Side-chain preferences at a binding site on a PaaI family thioesterase

A phenylalanine lies among the strands of this site on the PaaI family thioesterase of Aurantiacibacter spongiae, accompanied by other nonpolar side chains and several charged ones. A 65-residue minibinder meets this surface with its first two helices. All structures and outcomes described here are computed predictions, and none comes from an experiment.

Target sequence: MTDADLPNTGVRERPAEADWTTVPEADIVNFNRDVLGEKLIRLDSATIARLRVIPREVHRNPMGTLHGGFVMALVDYAMFAGSAALKGQTGILPAVTIDLGVRFVGAGDMERPVDVLVEMVKETGRMVFLRGSVMQEDDLVASWDGILRKVAKKA

Starting binder sequence: SEEEEIQEIIIILKEIRDYLQNTNVKDETLLNNFMKVVRYFGGQKDPEVRVLLAQVRDLVEAALQ

Backbone model:
Amino acid sequence: MTDADLPNTGVRERPAEADWTTVPEADIVNFNRDVLGEKLIRLDSATIARLRVIPREVHRNPMGTLHGGFVMALVDYAMFAGSAALKGQTGILPAVTIDLGVRFVGAGDMERPVDVLVEMVKETGRMVFLRGSVMQEDDLVASWDGILRKVAKKA
Amino acid sequence: SEEEEIQEIIIILKEIRDYLQNTNVKDETLLNNFMKVVRYFGGQKDPEVRVLLAQVRDLVEAALQ
């Protein structure tokens, strides 16, 4: 019995695709399904979730970069999906947005994935306080912070 | 109902107040977001809500010193 060959792999972790999942969508026309498009989500760590979308032409502004409104809408969605992921849940956290602040620092690139990084700063019984960034690879597009008010699920 | 909403707001504000009273919060972004909650409910007229809004505001302002 010979030992297995130990490949000299860069154990750079699990393949990125193995860590991504698709956020479930309702099977009806709606903004999140049809305007934001397919959304992938993963945990970067126990405290940081990452939501990814591949830009489509509908996301382009007249100057040829990512539309700022698309970025803001994606961050808003990421607050719900990222919160759910950080809590070990699929889908989105049942909640409503109280506040969202986005500070744009770089032009968005139509040719690369858009990632929203989500950190839960504090969760109370009724509220979730969040912050994060919008990244394309190592380039910072925006920073953001936000507040969700959780809604009770009907029993 | 309007009464149920007022009770929810009271719970929200009490949870923030209690957290501020029991934790030395240093995160300025979080403190500013607590002030955003105070402003968000700032139009409420209920006397208990008014007291809680003032308490949270005062605690946040002290922590930001």

Residues numbered 98 and above, including that phenylalanine, Phe129, belong to the target; all lower numbers refer to the binder. Each mutant is built on and compared with the baseline, the best design so far.

The first mutant combines E5M and I12K in helix 1, where Glu5 forms a salt bridge with Arg149 and Ile12 rests against Arg126, Met127 and Arg149. The predicted effect is strongly negative, and no reliable binding pose emerges. Losing an acid and adding a lysine near two arginines probably creates an electrostatic mismatch.

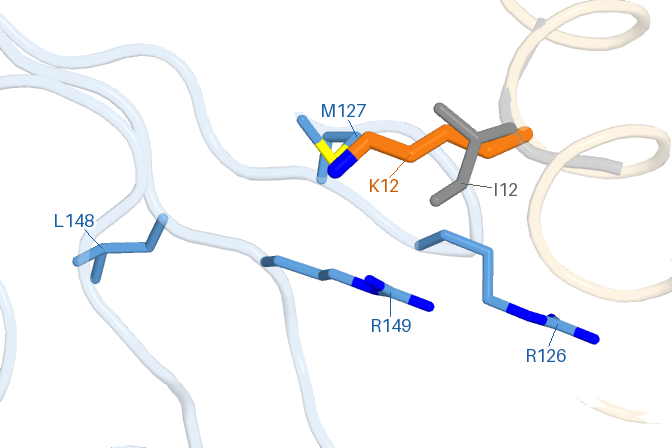
I12K laid onto the baseline pose near Arg126, Met127 and Arg149, with the old side chain gray, the new one orange and target residues blue. These views use one predicted model apiece and draw its polar contacts as dashes; the text counts only contacts that most of the models share.

E5G removes the same salt bridge, while V37Y replaces a helix 2 valine touching Met127, Phe129 and Ile147. Together they have a large negative predicted effect, leaving the binder's placement uncertain. Tyrosine may be too bulky here, and glycine may loosen helix 1.

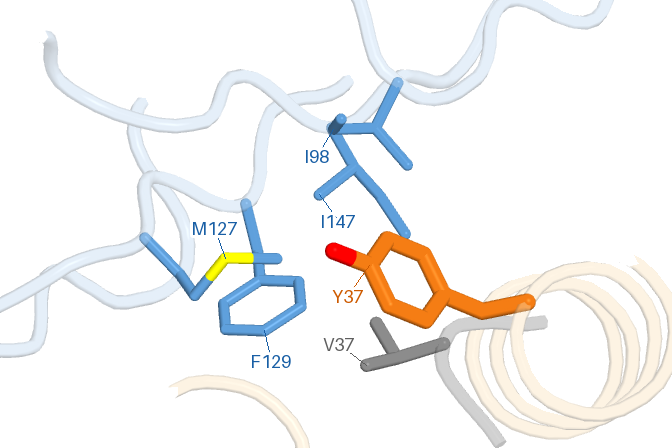
V37Y with target Ile98, Met127, Phe129 and Ile147.

D27M alters a loop aspartate paired with Arg131, and K36R a helix 2 lysine that touches Ile147 and bridges to Asp99 and Asp145. The predicted effect is negative. Met27 lies against Val121 and Arg131 without pairing charges, while Arg36 keeps both bridges but leaves Ile147. Either loss could be responsible.

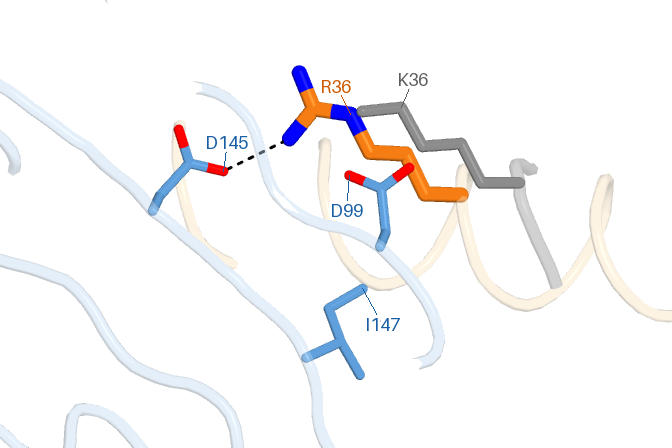
K36R with target Asp99, Asp145 and Ile147.

Next come E15M and F34L. In helix 1, Glu15 hydrogen-bonds to Thr124 and the backbone of Gly125 and Arg126; in helix 2, Phe34 meets Phe129. The pair is strongly negative in its predicted effect and yields no dependable pose. Methionine cannot reproduce those hydrogen bonds, and leucine may cover Phe129 less well.

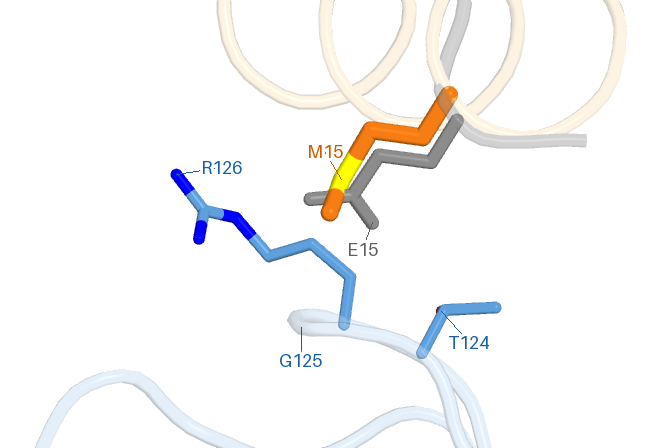
E15M beside target Thr124, Gly125 and Arg126.

Y19N and L30A change helix 1's Tyr19, which lies along Lys122, and helix 2's Leu30, which contacts Val121, Lys122 and Phe129. A large negative effect is predicted, and the binder cannot be placed with confidence. Both replacements are smaller, so lost packing is a likely cause.

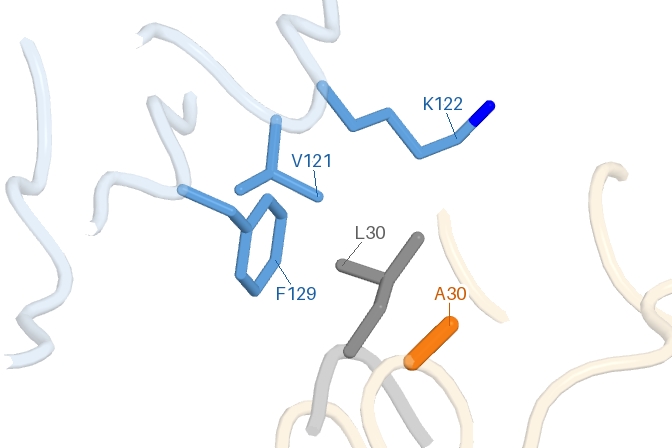
L30A with target Val121, Lys122 and Phe129.

N33M replaces a helix 2 asparagine that sits against Phe129 and Ile147 and hydrogen-bonds to Asp145. The predicted effect is positive, and this mutant becomes the baseline. Met33 retains both nonpolar partners and reaches Val121. A flexible hydrophobic chain apparently suits this patch enough to outweigh losing the hydrogen bond and the contact between binder Thr29 and Asp145.

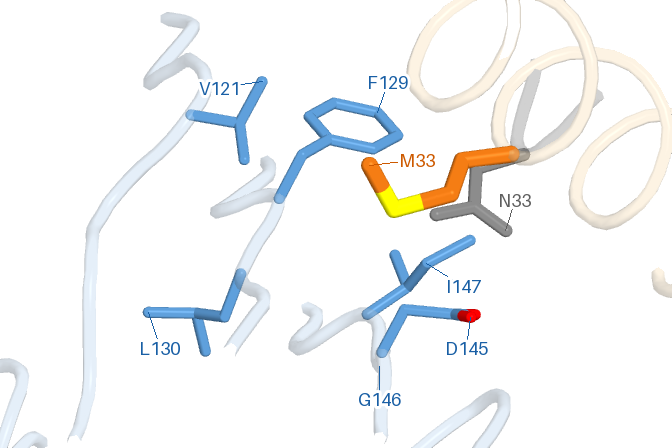
N33M among target Val121, Phe129, Asp145 and Ile147.

E8Q changes a helix 1 glutamate salt-bridged to Arg126, and L30V the leucine over Val121, Lys122 and Phe129. Their predicted effect is strongly negative. Gln8 still hydrogen-bonds to Arg126, but Val30 only grazes Val121, and Met33 exchanges Val121 for Asp145. Weaker charge attraction and valine's shorter reach may both contribute.

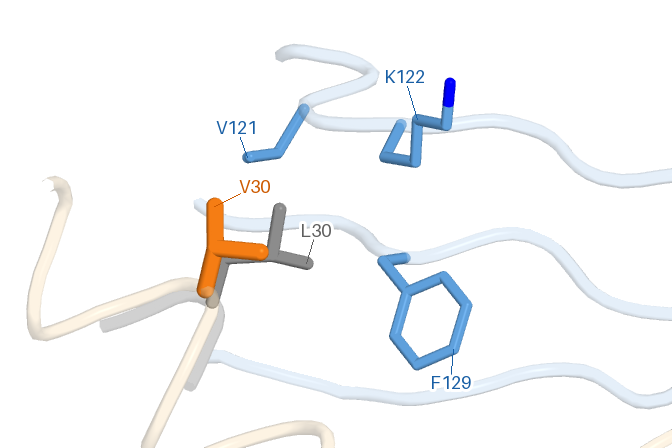
L30V with target Val121, Lys122 and Phe129.

M33F and V37F alter two residues that share Phe129 and Ile147, with Met33 also touching Val121 and Val37 touching Met127. The prediction is a large negative effect, with no trustworthy pose. Two rigid rings a helical turn apart may crowd the target's strands.

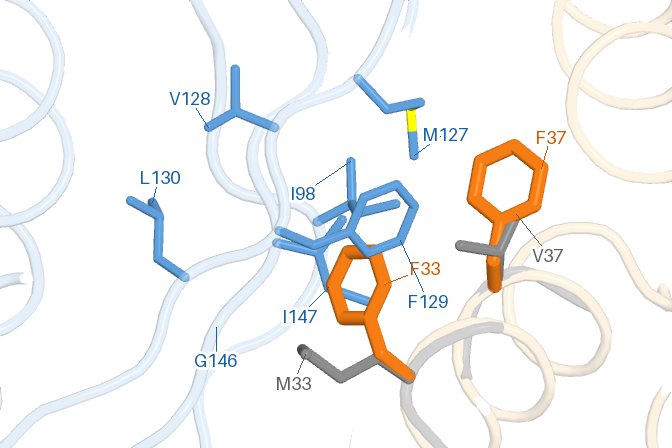
M33F and V37F laid onto the baseline pose near target Met127, Phe129 and Ile147.

E8N and L30R return to the partner of Arg126 and the leucine contacting Val121, Lys122 and Phe129. Here too the predicted effect is strongly negative. Asn8 scarcely reaches Arg126 or Arg149. Arg30 touches Val121 and hydrogen-bonds to its backbone but leaves Lys122 and Phe129, and Met33 loses Ile147. The new bond seems poor compensation for the lost packing and salt bridge.

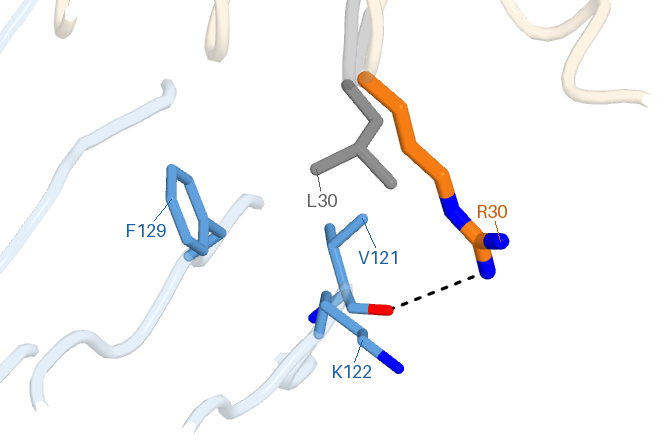
L30R with target Val121, Lys122 and Phe129.

Y19R and Y40E replace the tyrosines resting on Lys122 and, from helix 2, on Ile98. The predicted effect is negative and large. Both contacts persist, but Arg19 brings a positive charge close to Lys122, which probably repels it. Packing also thins elsewhere, as Met33 loses Val121 and Val37 loses Met127.

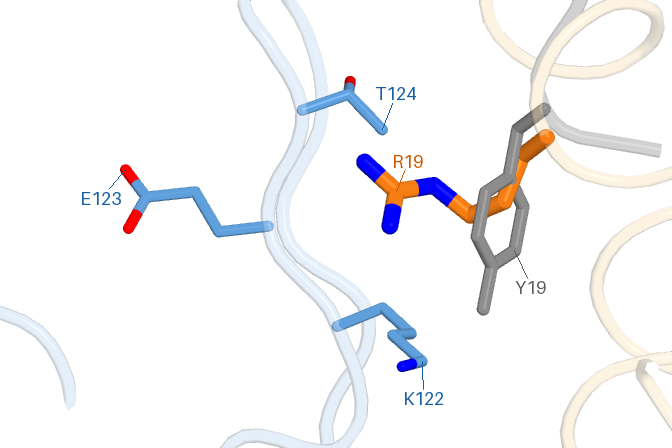
Y19R beside target Lys122, Glu123 and Thr124.

E8Q and E15S edit the glutamates that respectively pair with Arg126 and hydrogen-bond to the loop from Thr124 to Arg126. A strongly negative effect is predicted. Gln8 offers a neutral hydrogen bond in place of the salt bridge, and Ser15 only brushes Thr124, apparently too short to hold the loop backbone.

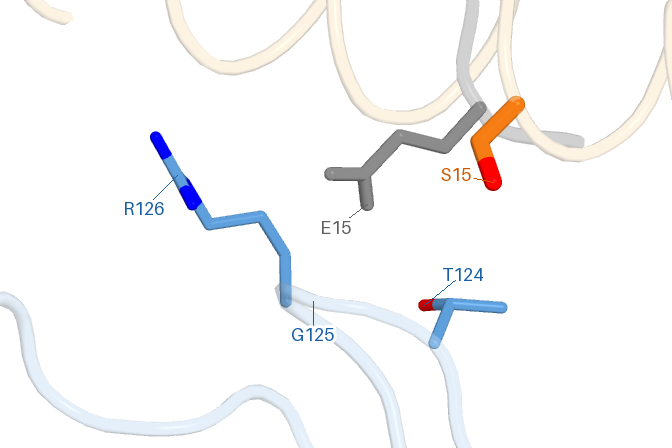
E15S beside target Thr124, Gly125 and Arg126.

V60I changes a helix 3 valine with no stable target contact. The predicted effect is essentially neutral, so the baseline stands. Ile60 likewise makes no lasting contact, which probably explains the indifference.

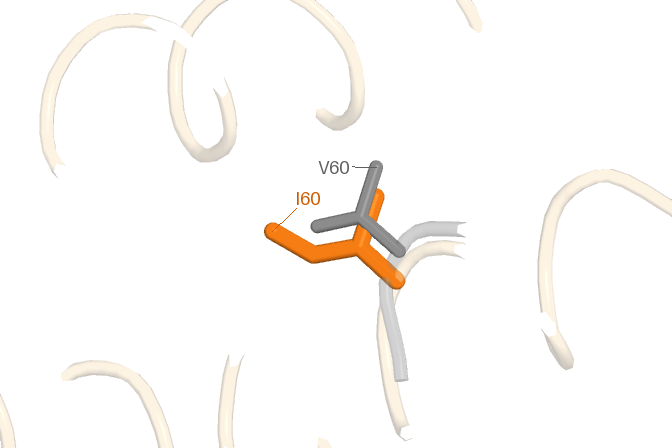
V60I, with no target residue near enough to be drawn.

The next mutant couples V60I with T29E, at a helix 2 threonine that just skims Arg131. Its predicted effect is positive, and both edits enter the baseline. Glu29 lies against Arg131 and forms a salt bridge, giving that arginine an acidic partner alongside Asp27. Since V60I alone is neutral, T29E probably supplies the gain.

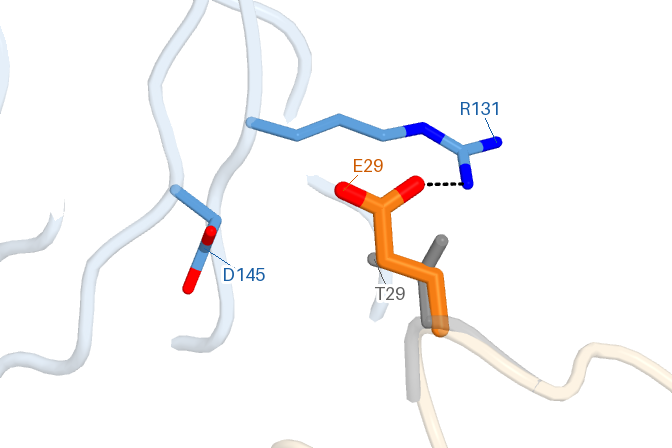
T29E with target Arg131 and Asp145.

K36P replaces the lysine bridging Asp99 and Asp145, and Y40F the tyrosine on Ile98. The predicted effect is strongly negative. Phe40 keeps its contact, while Pro36 touches Asp99 and Ile147 but forms no salt bridges. Asp27 also loses its bridge to Arg131, and Met33 parts from Val121 and Ile147, suggesting that proline distorts helix 2.

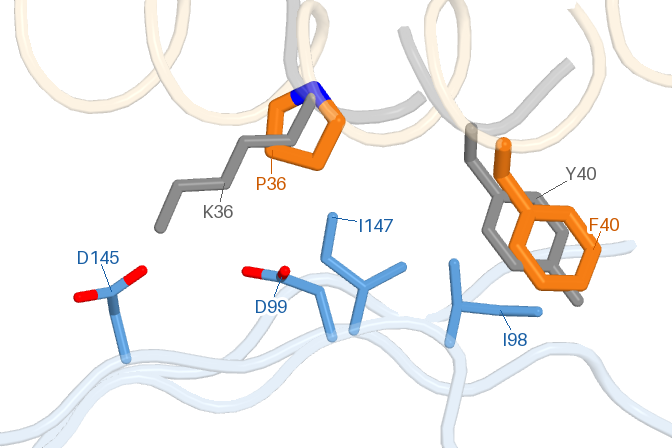
K36P and Y40F with target Ile98, Asp99, Asp145 and Ile147.

E29D shortens the acid paired with Arg131, and F41Y alters a helix 2 phenylalanine in marginal contact with Arg149. A positive effect is predicted, and both are carried forward. Asp29 preserves the salt bridge, while Tyr41 settles against Met127 and hydrogen-bonds to Arg149. These added contacts offer a plausible explanation, although neither edit is tested alone.

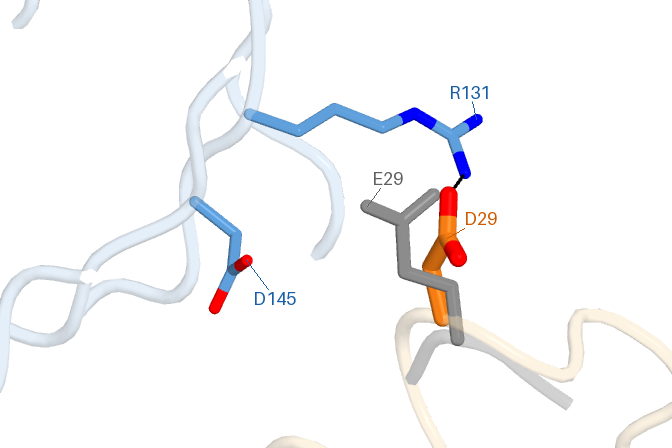
E29D with target Arg131 and Asp145.

E8W and V37W replace the glutamate paired with Arg126 and the valine against Met127, Phe129 and Ile147. The predicted effect is strongly negative, and no convincing pose is found. Besides the lost charge, crowding is plausible: every mutant with an aromatic residue at position 37 fares similarly, though each carries another edit.

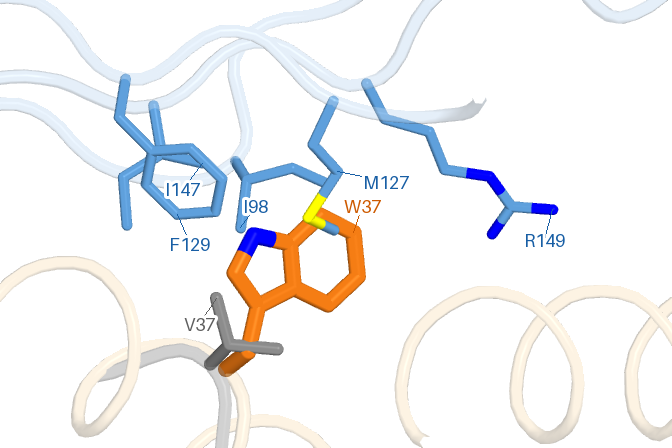
V37W laid onto the baseline pose near target Met127, Phe129 and Ile147.

The best design overall carries T29D, N33M, F41Y and V60I. Their combined predicted effect relative to the start is strongly positive, and the interface is modelled with confidence.

Final binder sequence: SEEEEIQEIIIILKEIRDYLQNTNVKDEDLLNMFMKVVRYYGGQKDPEVRVLLAQVRDLIEAALQ

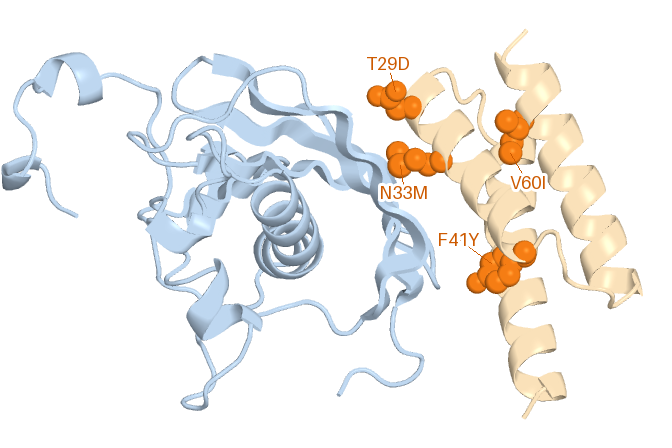
The final complex, with the target pale blue, the binder pale orange and side chains that differ from the start as orange spheres.

The predictions favor a closely fitted hydrophobic center over target Val121, Met127, Phe129 and Ile147, supplied by binder Ile12, Leu30, a flexible Met33, Phe34 and a compact Val37. Around it, they favor complementary charges: Glu5 for Arg149, Glu8 for Arg126, acids at positions 27 and 29 for Arg131, and Lys36 for Asp99 and Asp145. Glu15 holds the target loop, and tyrosines at 19, 40 and 41 meet Lys122, Ile98 and Arg149, respectively.

Because most edits come in pairs, the features to avoid are inferred less securely. The predictions favor designs without aromatic bulk at position 37, shortened side chains at 15 or 30, proline within helix 2, or positive charges at 12, 19 and 30, near the target's own basic residues.